# Nanobody mutations at a helical site on a phage protein

The starting design was a 126-residue nanobody (VHH) modelled against a helical surface of a phage protein. All structures and binding effects described here were computed, and none was measured.

Target sequence: MTDYKQRFIEEYKQLKDRVQKLQRTLDRHHAGTLGFTPDCPIELLSKQLLTMIDYKNILEERAEIEHIELAH

Starting binder sequence: QVQLVESGGGLVQAGGSLRLSCAVSGRIFSNSLLGWFRQAPGKEREFVATINSGGSFRLYADSVKGRFTISRDTAKNMVFLQMNSLKIEDTALYYCAVLDRSTVLELSKPEAYDYWGQGTQVTVSS

This is the structural model for those sequences.
Amino acid sequence: MTDYKQRFIEEYKQLKDRVQKLQRTLDRHHAGTLGFTPDCPIELLSKQLLTMIDYKNILEERAEIEHIELAH
Amino acid sequence: QVQLVESGGGLVQAGGSLRLSCAVSGRIFSNSLLGWFRQAPGKEREFVATINSGGSFRLYADSVKGRFTISRDTAKNMVFLQMNSLKIEDTALYYCAVLDRSTVLELSKPEAYDYWGQGTQVTVSS
């Protein structure tokens, strides 16, 4: 596996983890089970999350084109 | 070219639950948002919740915090709104809507949404 493909897979894994964590924070805020109030407005954090999801989806498309196998 | 049909509305007592469904026909993009809005008599159309095409992103209005859950069934091309702990102030005509592109990041504004259903009435009684 080339250095480029290793960096690509690592970038994707980190992004996927950050997406999951931010979504969980927003879900817990909606449910009233978050132990603190975020300093940023919820709509701004939601915009960030949607942008990160779009980026993750693009990486998935690139991986398919470049034949990079993404692990779960 | 997208058509939206809401169902599941009705009369329910305060504290009760109701599940709305929206059947989506036609082609939507992977970055589309699917949302629920509501309009009470004499009021402007207000945002309730939105979900992305893949189901991984969700945003809710503060007024429904902890009570409503948006979800989708991508295989059946449907969007749902589970409404729990209903209040009299939830009485409204509920609309399903699609924002064809999510790159315009005004996720909660009705003006951003391109396609609309005809609505389903939810009436909450004491």
């Amino acid at each position: 596996m080339t250095d480029y493909k290793q960096r690509f897979i690592e970038e994707y894994k980190q992004l996927k983890d950050r997406v999951q964590k931010l979504q969980r924070t927003l879900d817990r805020h909606h449910a009233g089970t978050l132990g603190f109030t975020p300093d940023c407005p919820i709509e701004l954090l939601s915009k960030q999350l949607l942008t990160m999801i779009d980026y993750k989806n693009i990486l998935e498309e690139r991986a398919e084109i470049e034949h990079i196998e993404l692990a779960h | 070219q997208v058509q939206l049909v809401e169902s599941g509305g009705g009369l329910v007592q305060a504290g009760g639950s109701l599940r709305l469904s929206c059947a989506v026909s036609g082609r939507i993009f992977s970055n589309s948002l699917l949302g629920w809005f509501r309009q009470a008599p004499g009021k402007e159309r207000e945002f309730v919740a939105t979900i992305n095409s893949g189901g991984s992103f969700r945003l809710y209005a503060d007024s429904v915090k902890g009570r409503f859950t948006i979800s989708r069934d991508t295989a059946k091309n449907m969007v749902f709104l589970q409404m729990n702990s209903l209040k009299i102030e939830d009485t409204a005509l509920y609309y399903c809507a699609v924002l064809d592109r999510s790159t315009v990041l005004e996720l909660s504004k009705p003006e951003a949404y391109d396609y609309w259903g005809q609505g389903t009435q939810v009436t909450v009684s004491s």

Residues are numbered sequentially along each chain, without an antibody numbering scheme, and every mutation was in the binder.

The binder's Leu33 (CDR1), Phe57 (CDR2) and Leu107 (CDR3) gathered around target Leu50, with Phe57 also covering target Ser46 and Leu49. In CDR2, Arg58 formed a salt bridge with target Asp27, and Leu59 rested on target Ser46. In CDR3, Leu105 made a backbone hydrogen bond to target Lys47, and Ser108 hydrogen-bonded to target Glu43. Framework residues Tyr60, Lys65, Gly66 and Phe68 met target His30, with Lys65 also reaching target His29.

## The loops along the target's Leu50 helix

The variant with leucine 105 to proline and serine 108 to threonine was predicted to keep its affinity. Both CDR3 positions lost their hydrogen bonds, leaving only glancing contact with target Lys47 and Glu43. A new salt bridge from binder Glu106 to target Lys47 may have compensated. The starting design remained the best so far.

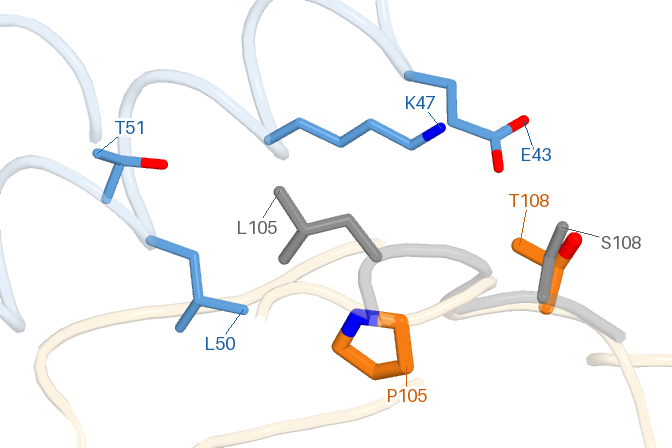
Leucine 105 to proline and serine 108 to threonine near target Glu43, Lys47 and Leu50, with old side chains gray, new ones orange and target residues blue. Throughout, dashed lines are the polar contacts of just the one model drawn; the text goes by what most predictions agree on, which may be fewer bonds.

With serine 56 to glutamate and valine 104 to glycine, the complex seemed more tightly bound in the model. Binder Ser56 had only grazed the target, whereas Glu56 formed a salt bridge with target Lys56, lay against Ile53 and made a backbone hydrogen bond to Gln23. In CDR3, Gly104 just brushed the target. The charge pair is an appealing explanation, but neither mutation was tested alone. Both were carried forward.

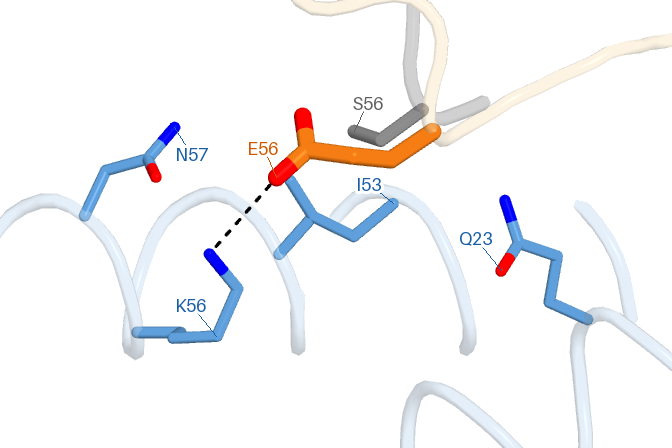
Serine 56 to glutamate, with target Gln23, Ile53 and Lys56.

For serine 30 to lysine, predicted binding was steady. The CDR1 serine had made no lasting contact, while the lysine reached target Asn57 and paired with target Glu60. An exposed salt bridge may barely repay the cost of displacing water. The mutation was not adopted here.

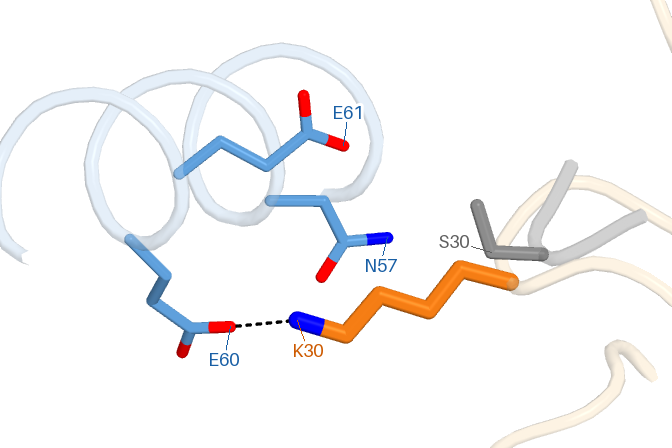
Serine 30 to lysine, with target Asn57 and Glu60.

The mutant with leucine 33 to asparagine and serine 108 to asparagine was expected to bind far less avidly than the best design so far, and it could not be placed reliably on the target. Binder Leu33 had touched target Leu50, while Ser108 had been marginal by this stage. A polar amide may suit that hydrophobic spot poorly, although the two effects could not be separated.

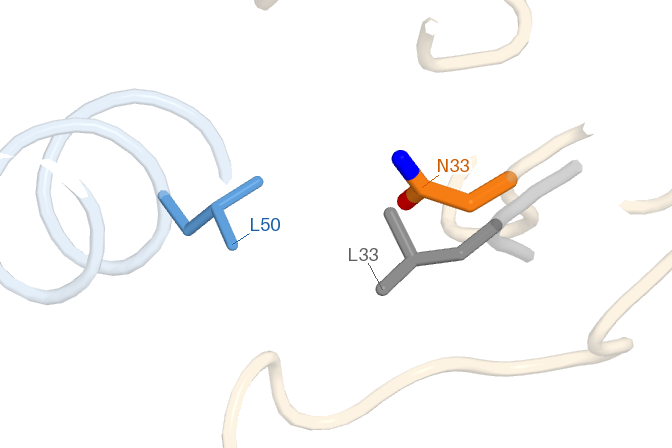
Leucine 33 to asparagine, with target Leu50.

The variant with glycine 104 to aspartate and leucine 105 to isoleucine lost predicted affinity. Binder Asp104 gave up the glycine's faint contacts with target Lys47 and Leu50, and Ile105 only skimmed those residues. Such small contact changes did not explain the loss.

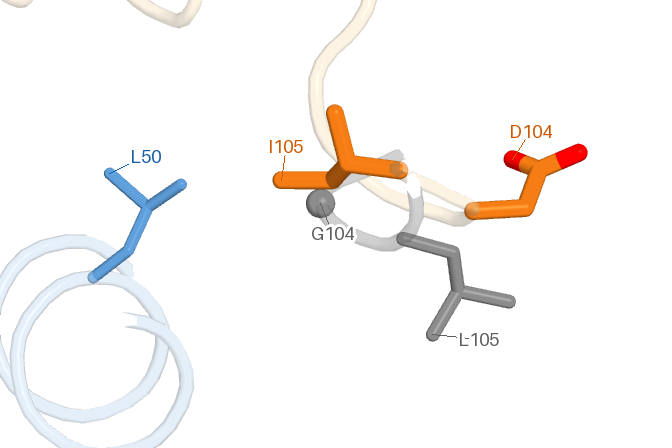
Glycine 104 to aspartate and leucine 105 to isoleucine, with target Leu50.

## Target Asp54, Glu60 and the CDR2 face

With serine 30 to lysine and serine 102 to arginine, the modelled complex seemed more tightly bound. Binder Lys30 again met target Asn57 and Glu60. In CDR3, Arg102 replaced a serine that had no stable contact, lying along target Leu50 and forming a salt bridge with Asp54. Binder Leu105 also settled onto target Leu50 as Leu33 left it. Since Lys30 alone had been neutral, the gain probably depended on the arginine. Both mutations were kept.

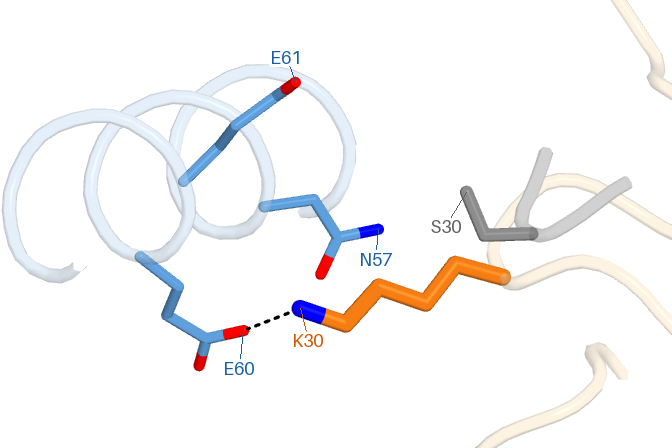
Serine 30 to lysine, with target Asn57 and Glu60.

For phenylalanine 57 to glycine with arginine 102 to histidine, computed binding was lower. The binder's ring had covered target Ser46, Leu49, Leu50 and Ile53, but glycine offered only a backbone hydrogen bond to target Gln23. Binder His102 still touched target Leu50 without bridging to Asp54. Either loss could have mattered.

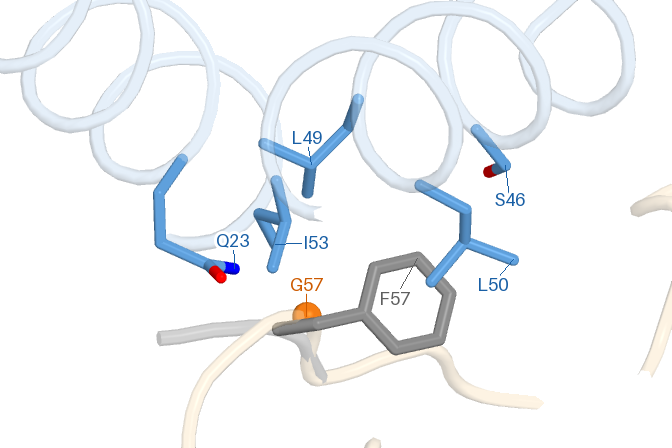
Phenylalanine 57 to glycine, with target Gln23, Ser46, Leu49, Leu50 and Ile53.

The mutant with glutamate 56 to glycine and arginine 58 to glutamine was predicted to bind far less avidly than the best design so far, with no dependable binding arrangement. It removed the CDR2 charges that had paired with target Lys56 and Asp27. Together those salt bridges may have helped fix the loop's position.

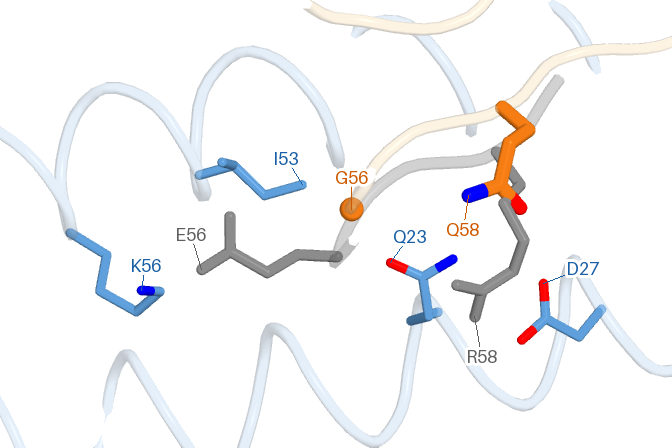
Glutamate 56 to glycine and arginine 58 to glutamine, with target Gln23, Asp27, Ile53 and Lys56.

## CDR3 around target Lys47 and Leu50

The variant with arginine 102 to lysine and leucine 105 to proline was computed to lose affinity. Neither new residue held a contact with the target. Binder Arg101 took over at target Leu50 and Asp54, apparently without making up the difference. Proline 105 had been tolerated earlier, though in another background where the leucine had played a different role.

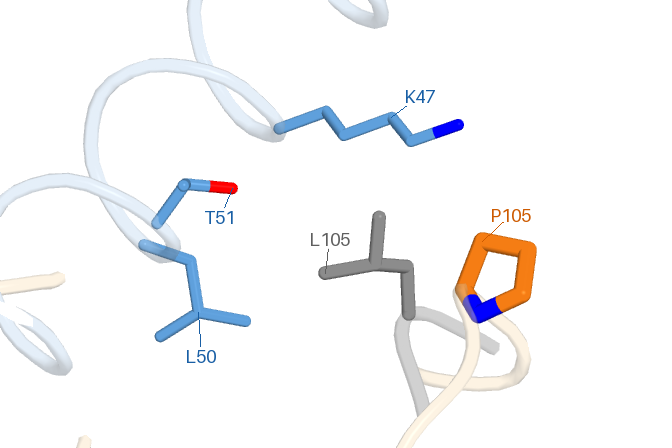
Leucine 105 to proline, with target Lys47, Leu50 and Thr51.

With leucine 107 to valine, the complex seemed much more tightly bound in the prediction. Both side chains touched target Leu50. Elsewhere, binder Leu59 regained contact with target Ser46, and binder Glu106 came close to the like-charged target Glu43. The smaller valine may have let the loops seat better, but the contacts did not account for so large a gain. This became the best design so far.

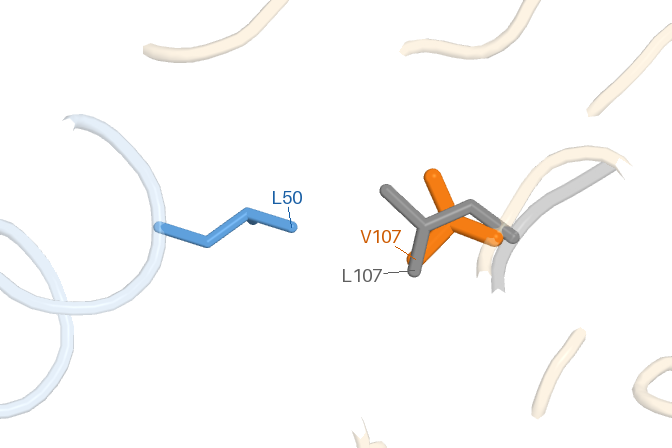
Leucine 107 to valine, with target Leu50.

For leucine 105 to isoleucine, predicted binding was lower. The leucine had spanned target Lys47 and Leu50, whereas isoleucine kept only Lys47, and binder Leu59 slipped off target Ser46. The two side chains are similarly hydrophobic, so shape was the likely cause: isoleucine branches closer to the backbone.

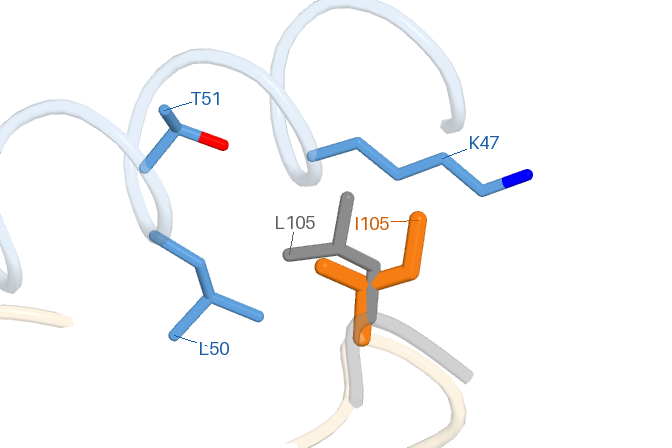
Leucine 105 to isoleucine, with target Lys47 and Leu50.

The aspartate 100 to leucine mutant was expected to bind about as well as the best design so far. Neither residue at this CDR3 position engaged the target, so the added hydrophobic surface had nothing there to cover. Binder Leu59 lost touch with target Ser46 at no evident cost. The mutation was not retained.

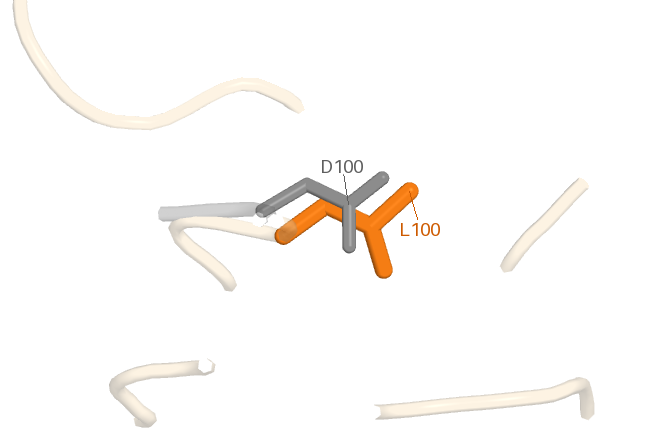
Aspartate 100 to leucine, with no target residue close enough to be drawn.

## The central hydrophobic patch and its charged borders

The variant with phenylalanine 57 to glutamine and arginine 58 to histidine suffered a large predicted loss of affinity, and its placement on the target was uncertain. The binder gave up both the ring over target Leu49 and Leu50 and the arginine that had met target Gln23 and Asp27. A polar glutamine and a shorter, mostly neutral histidine were probably poor substitutes, though their individual shares were unknown.

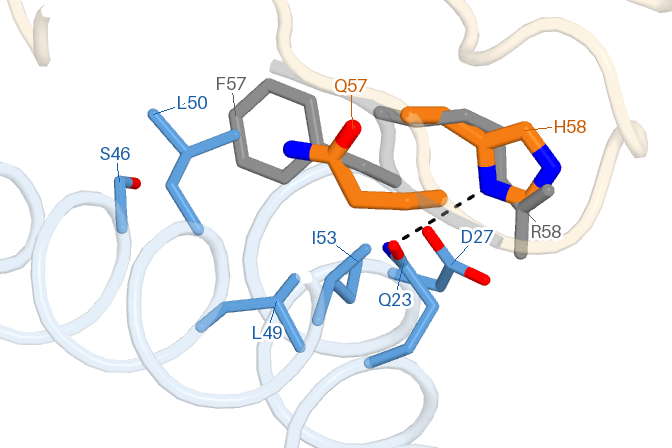
Phenylalanine 57 to glutamine and arginine 58 to histidine, with target Gln23, Asp27, Leu49 and Leu50.

With aspartate 100 to leucine and glutamate 106 to isoleucine, the modelled complex seemed just as tightly bound. Binder Glu106 had paired with target Lys47 while sitting near target Glu43, and isoleucine engaged neither. Since the mutation at 100 had been neutral alone, losing an attraction and a repulsion together may have evened out. The pair was set aside.

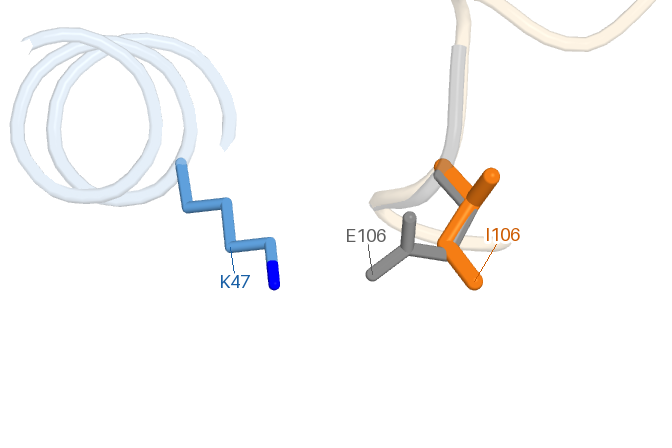
Glutamate 106 to isoleucine, with target Lys47.

For phenylalanine 57 to tryptophan with leucine 105 to lysine, computed binding was far lower. Binder Trp57 still covered target Leu49 and Leu50 and added hydrogen bonds to Ser46, but neighboring Arg58 lost its hold on target Gln23. Binder Lys105 abandoned target Lys47 and Leu50. The bulkier ring may have shifted CDR2, and the lysine may have been repelled by target Lys47.

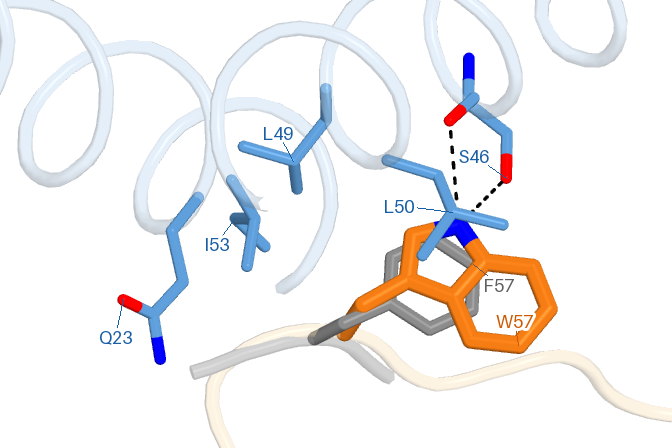
Phenylalanine 57 to tryptophan, with target Gln23, Ser46, Leu49 and Leu50.

The arginine 102 to serine mutant was predicted to bind less avidly than the best design so far. Restoring the serine removed the contacts with target Leu50 and Asp54, and binder Val107 also came away from Leu50. This single mutation isolated the arginine's value, which probably came from combining a long aliphatic stem with a positive tip.

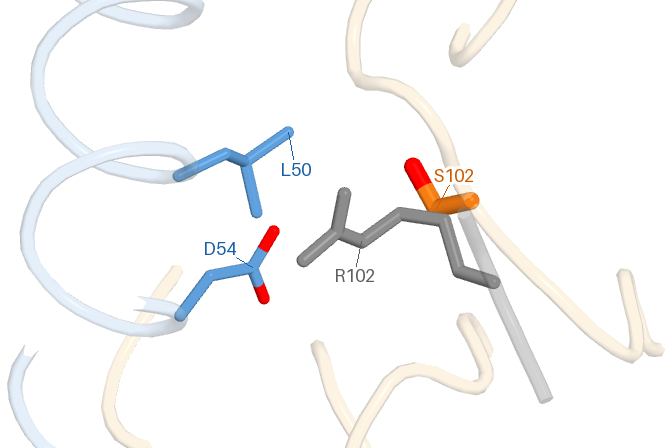
Arginine 102 to serine, with target Leu50 and Asp54.

## Contacts with target Glu43, Ser46 and Asp54

The variant with lysine 30 to histidine and leucine 59 to lysine kept its predicted affinity. Binder His30 stayed against target Asn57 but lost the bridge to Glu60, while Lys59 traded contact with target Ser46 for a bridge to Glu43. The changes may have cancelled, or both may have mattered little. Neither was carried forward.

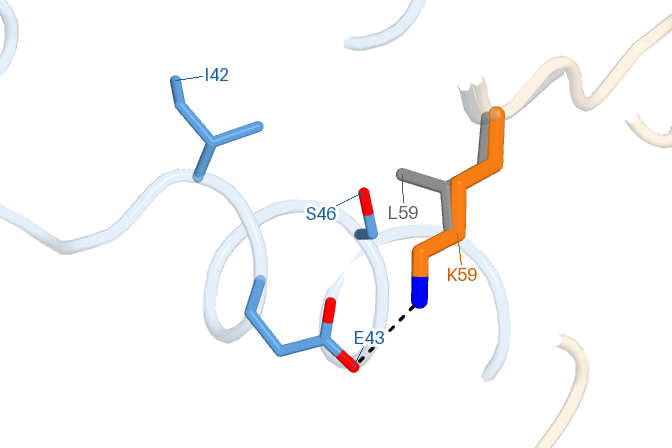
Leucine 59 to lysine, with target Glu43 and Ser46.

With arginine 102 to glutamate and leucine 105 to isoleucine, the complex seemed more loosely bound in the model. Binder Glu102 only grazed the like-charged target Asp54, which paired with binder Arg101 instead. Binder Ile105 again kept target Lys47 and missed Leu50. The isoleucine had been unfavorable alone, so the cost of the charge reversal was unclear.

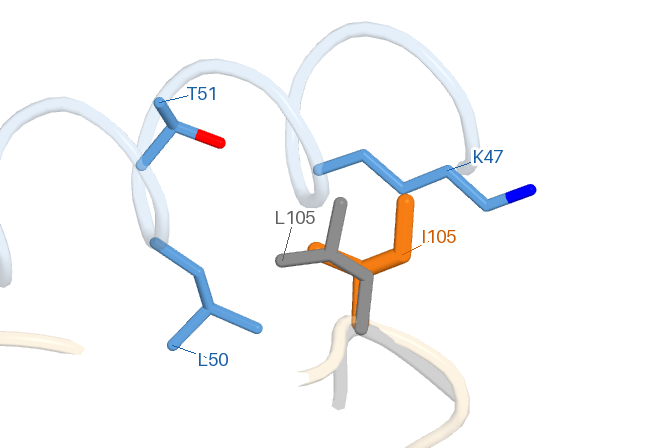
Leucine 105 to isoleucine, with target Lys47 and Leu50.

For leucine 59 to phenylalanine, predicted binding was steady. The ring kept the contact with target Ser46 and extended to Glu43, while binder Val107 left target Leu50. Extra bulk against this polar edge brought no net benefit, and the leucine stayed.

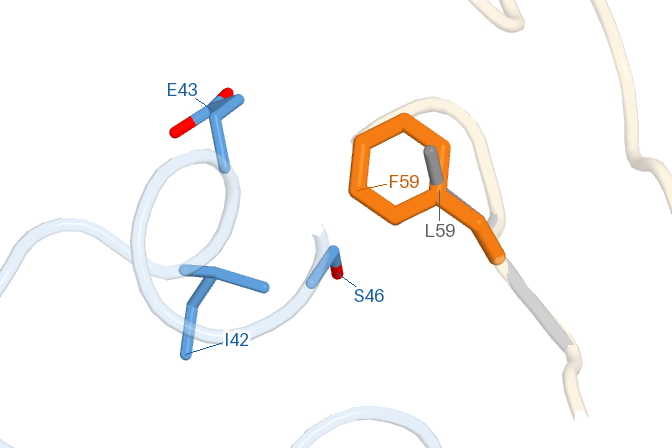
Leucine 59 to phenylalanine, with target Glu43 and Ser46.

## The final design and what the target wants

The best design overall carried serine 30 to lysine, serine 56 to glutamate, serine 102 to arginine, valine 104 to glycine and leucine 107 to valine. It was predicted to bind far better than the starting design, with a confidently modelled interface.

Final binder sequence: QVQLVESGGGLVQAGGSLRLSCAVSGRIFKNSLLGWFRQAPGKEREFVATINSGGEFRLYADSVKGRFTISRDTAKNMVFLQMNSLKIEDTALYYCAVLDRRTGLEVSKPEAYDYWGQGTQVTVSS

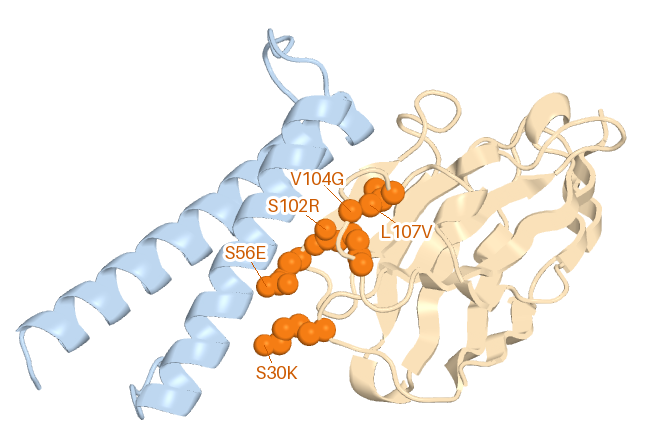
The whole final complex, with the target pale blue, the binder pale orange and side chains that differ from the start as orange spheres.

The predictions favored well-fitted hydrophobic side chains around target Leu50: phenylalanine at binder position 57, leucine at 105 and the compact valine at 107. Around that center they favored complementary charges, most clearly binder Arg102 against target Asp54. Binder Arg58 against target Asp27 and Glu56 against target Lys56 also looked worth keeping, although they, like Phe57 and Gly104, were only ever changed alongside another residue. The framework contacts with target His29 and His30 persisted in the final design but were never probed by mutation.

Binder positions 30, 59, 100 and 106 appeared tolerant, and extra contacts at 30 or 59 did not by themselves raise predicted affinity. The predictions argued against isoleucine at 105 and against giving up the arginine at 102. The largest predicted losses came from paired mutations that replaced Phe57, Arg58 or Leu33, so those binder residues are the ones to change most cautiously.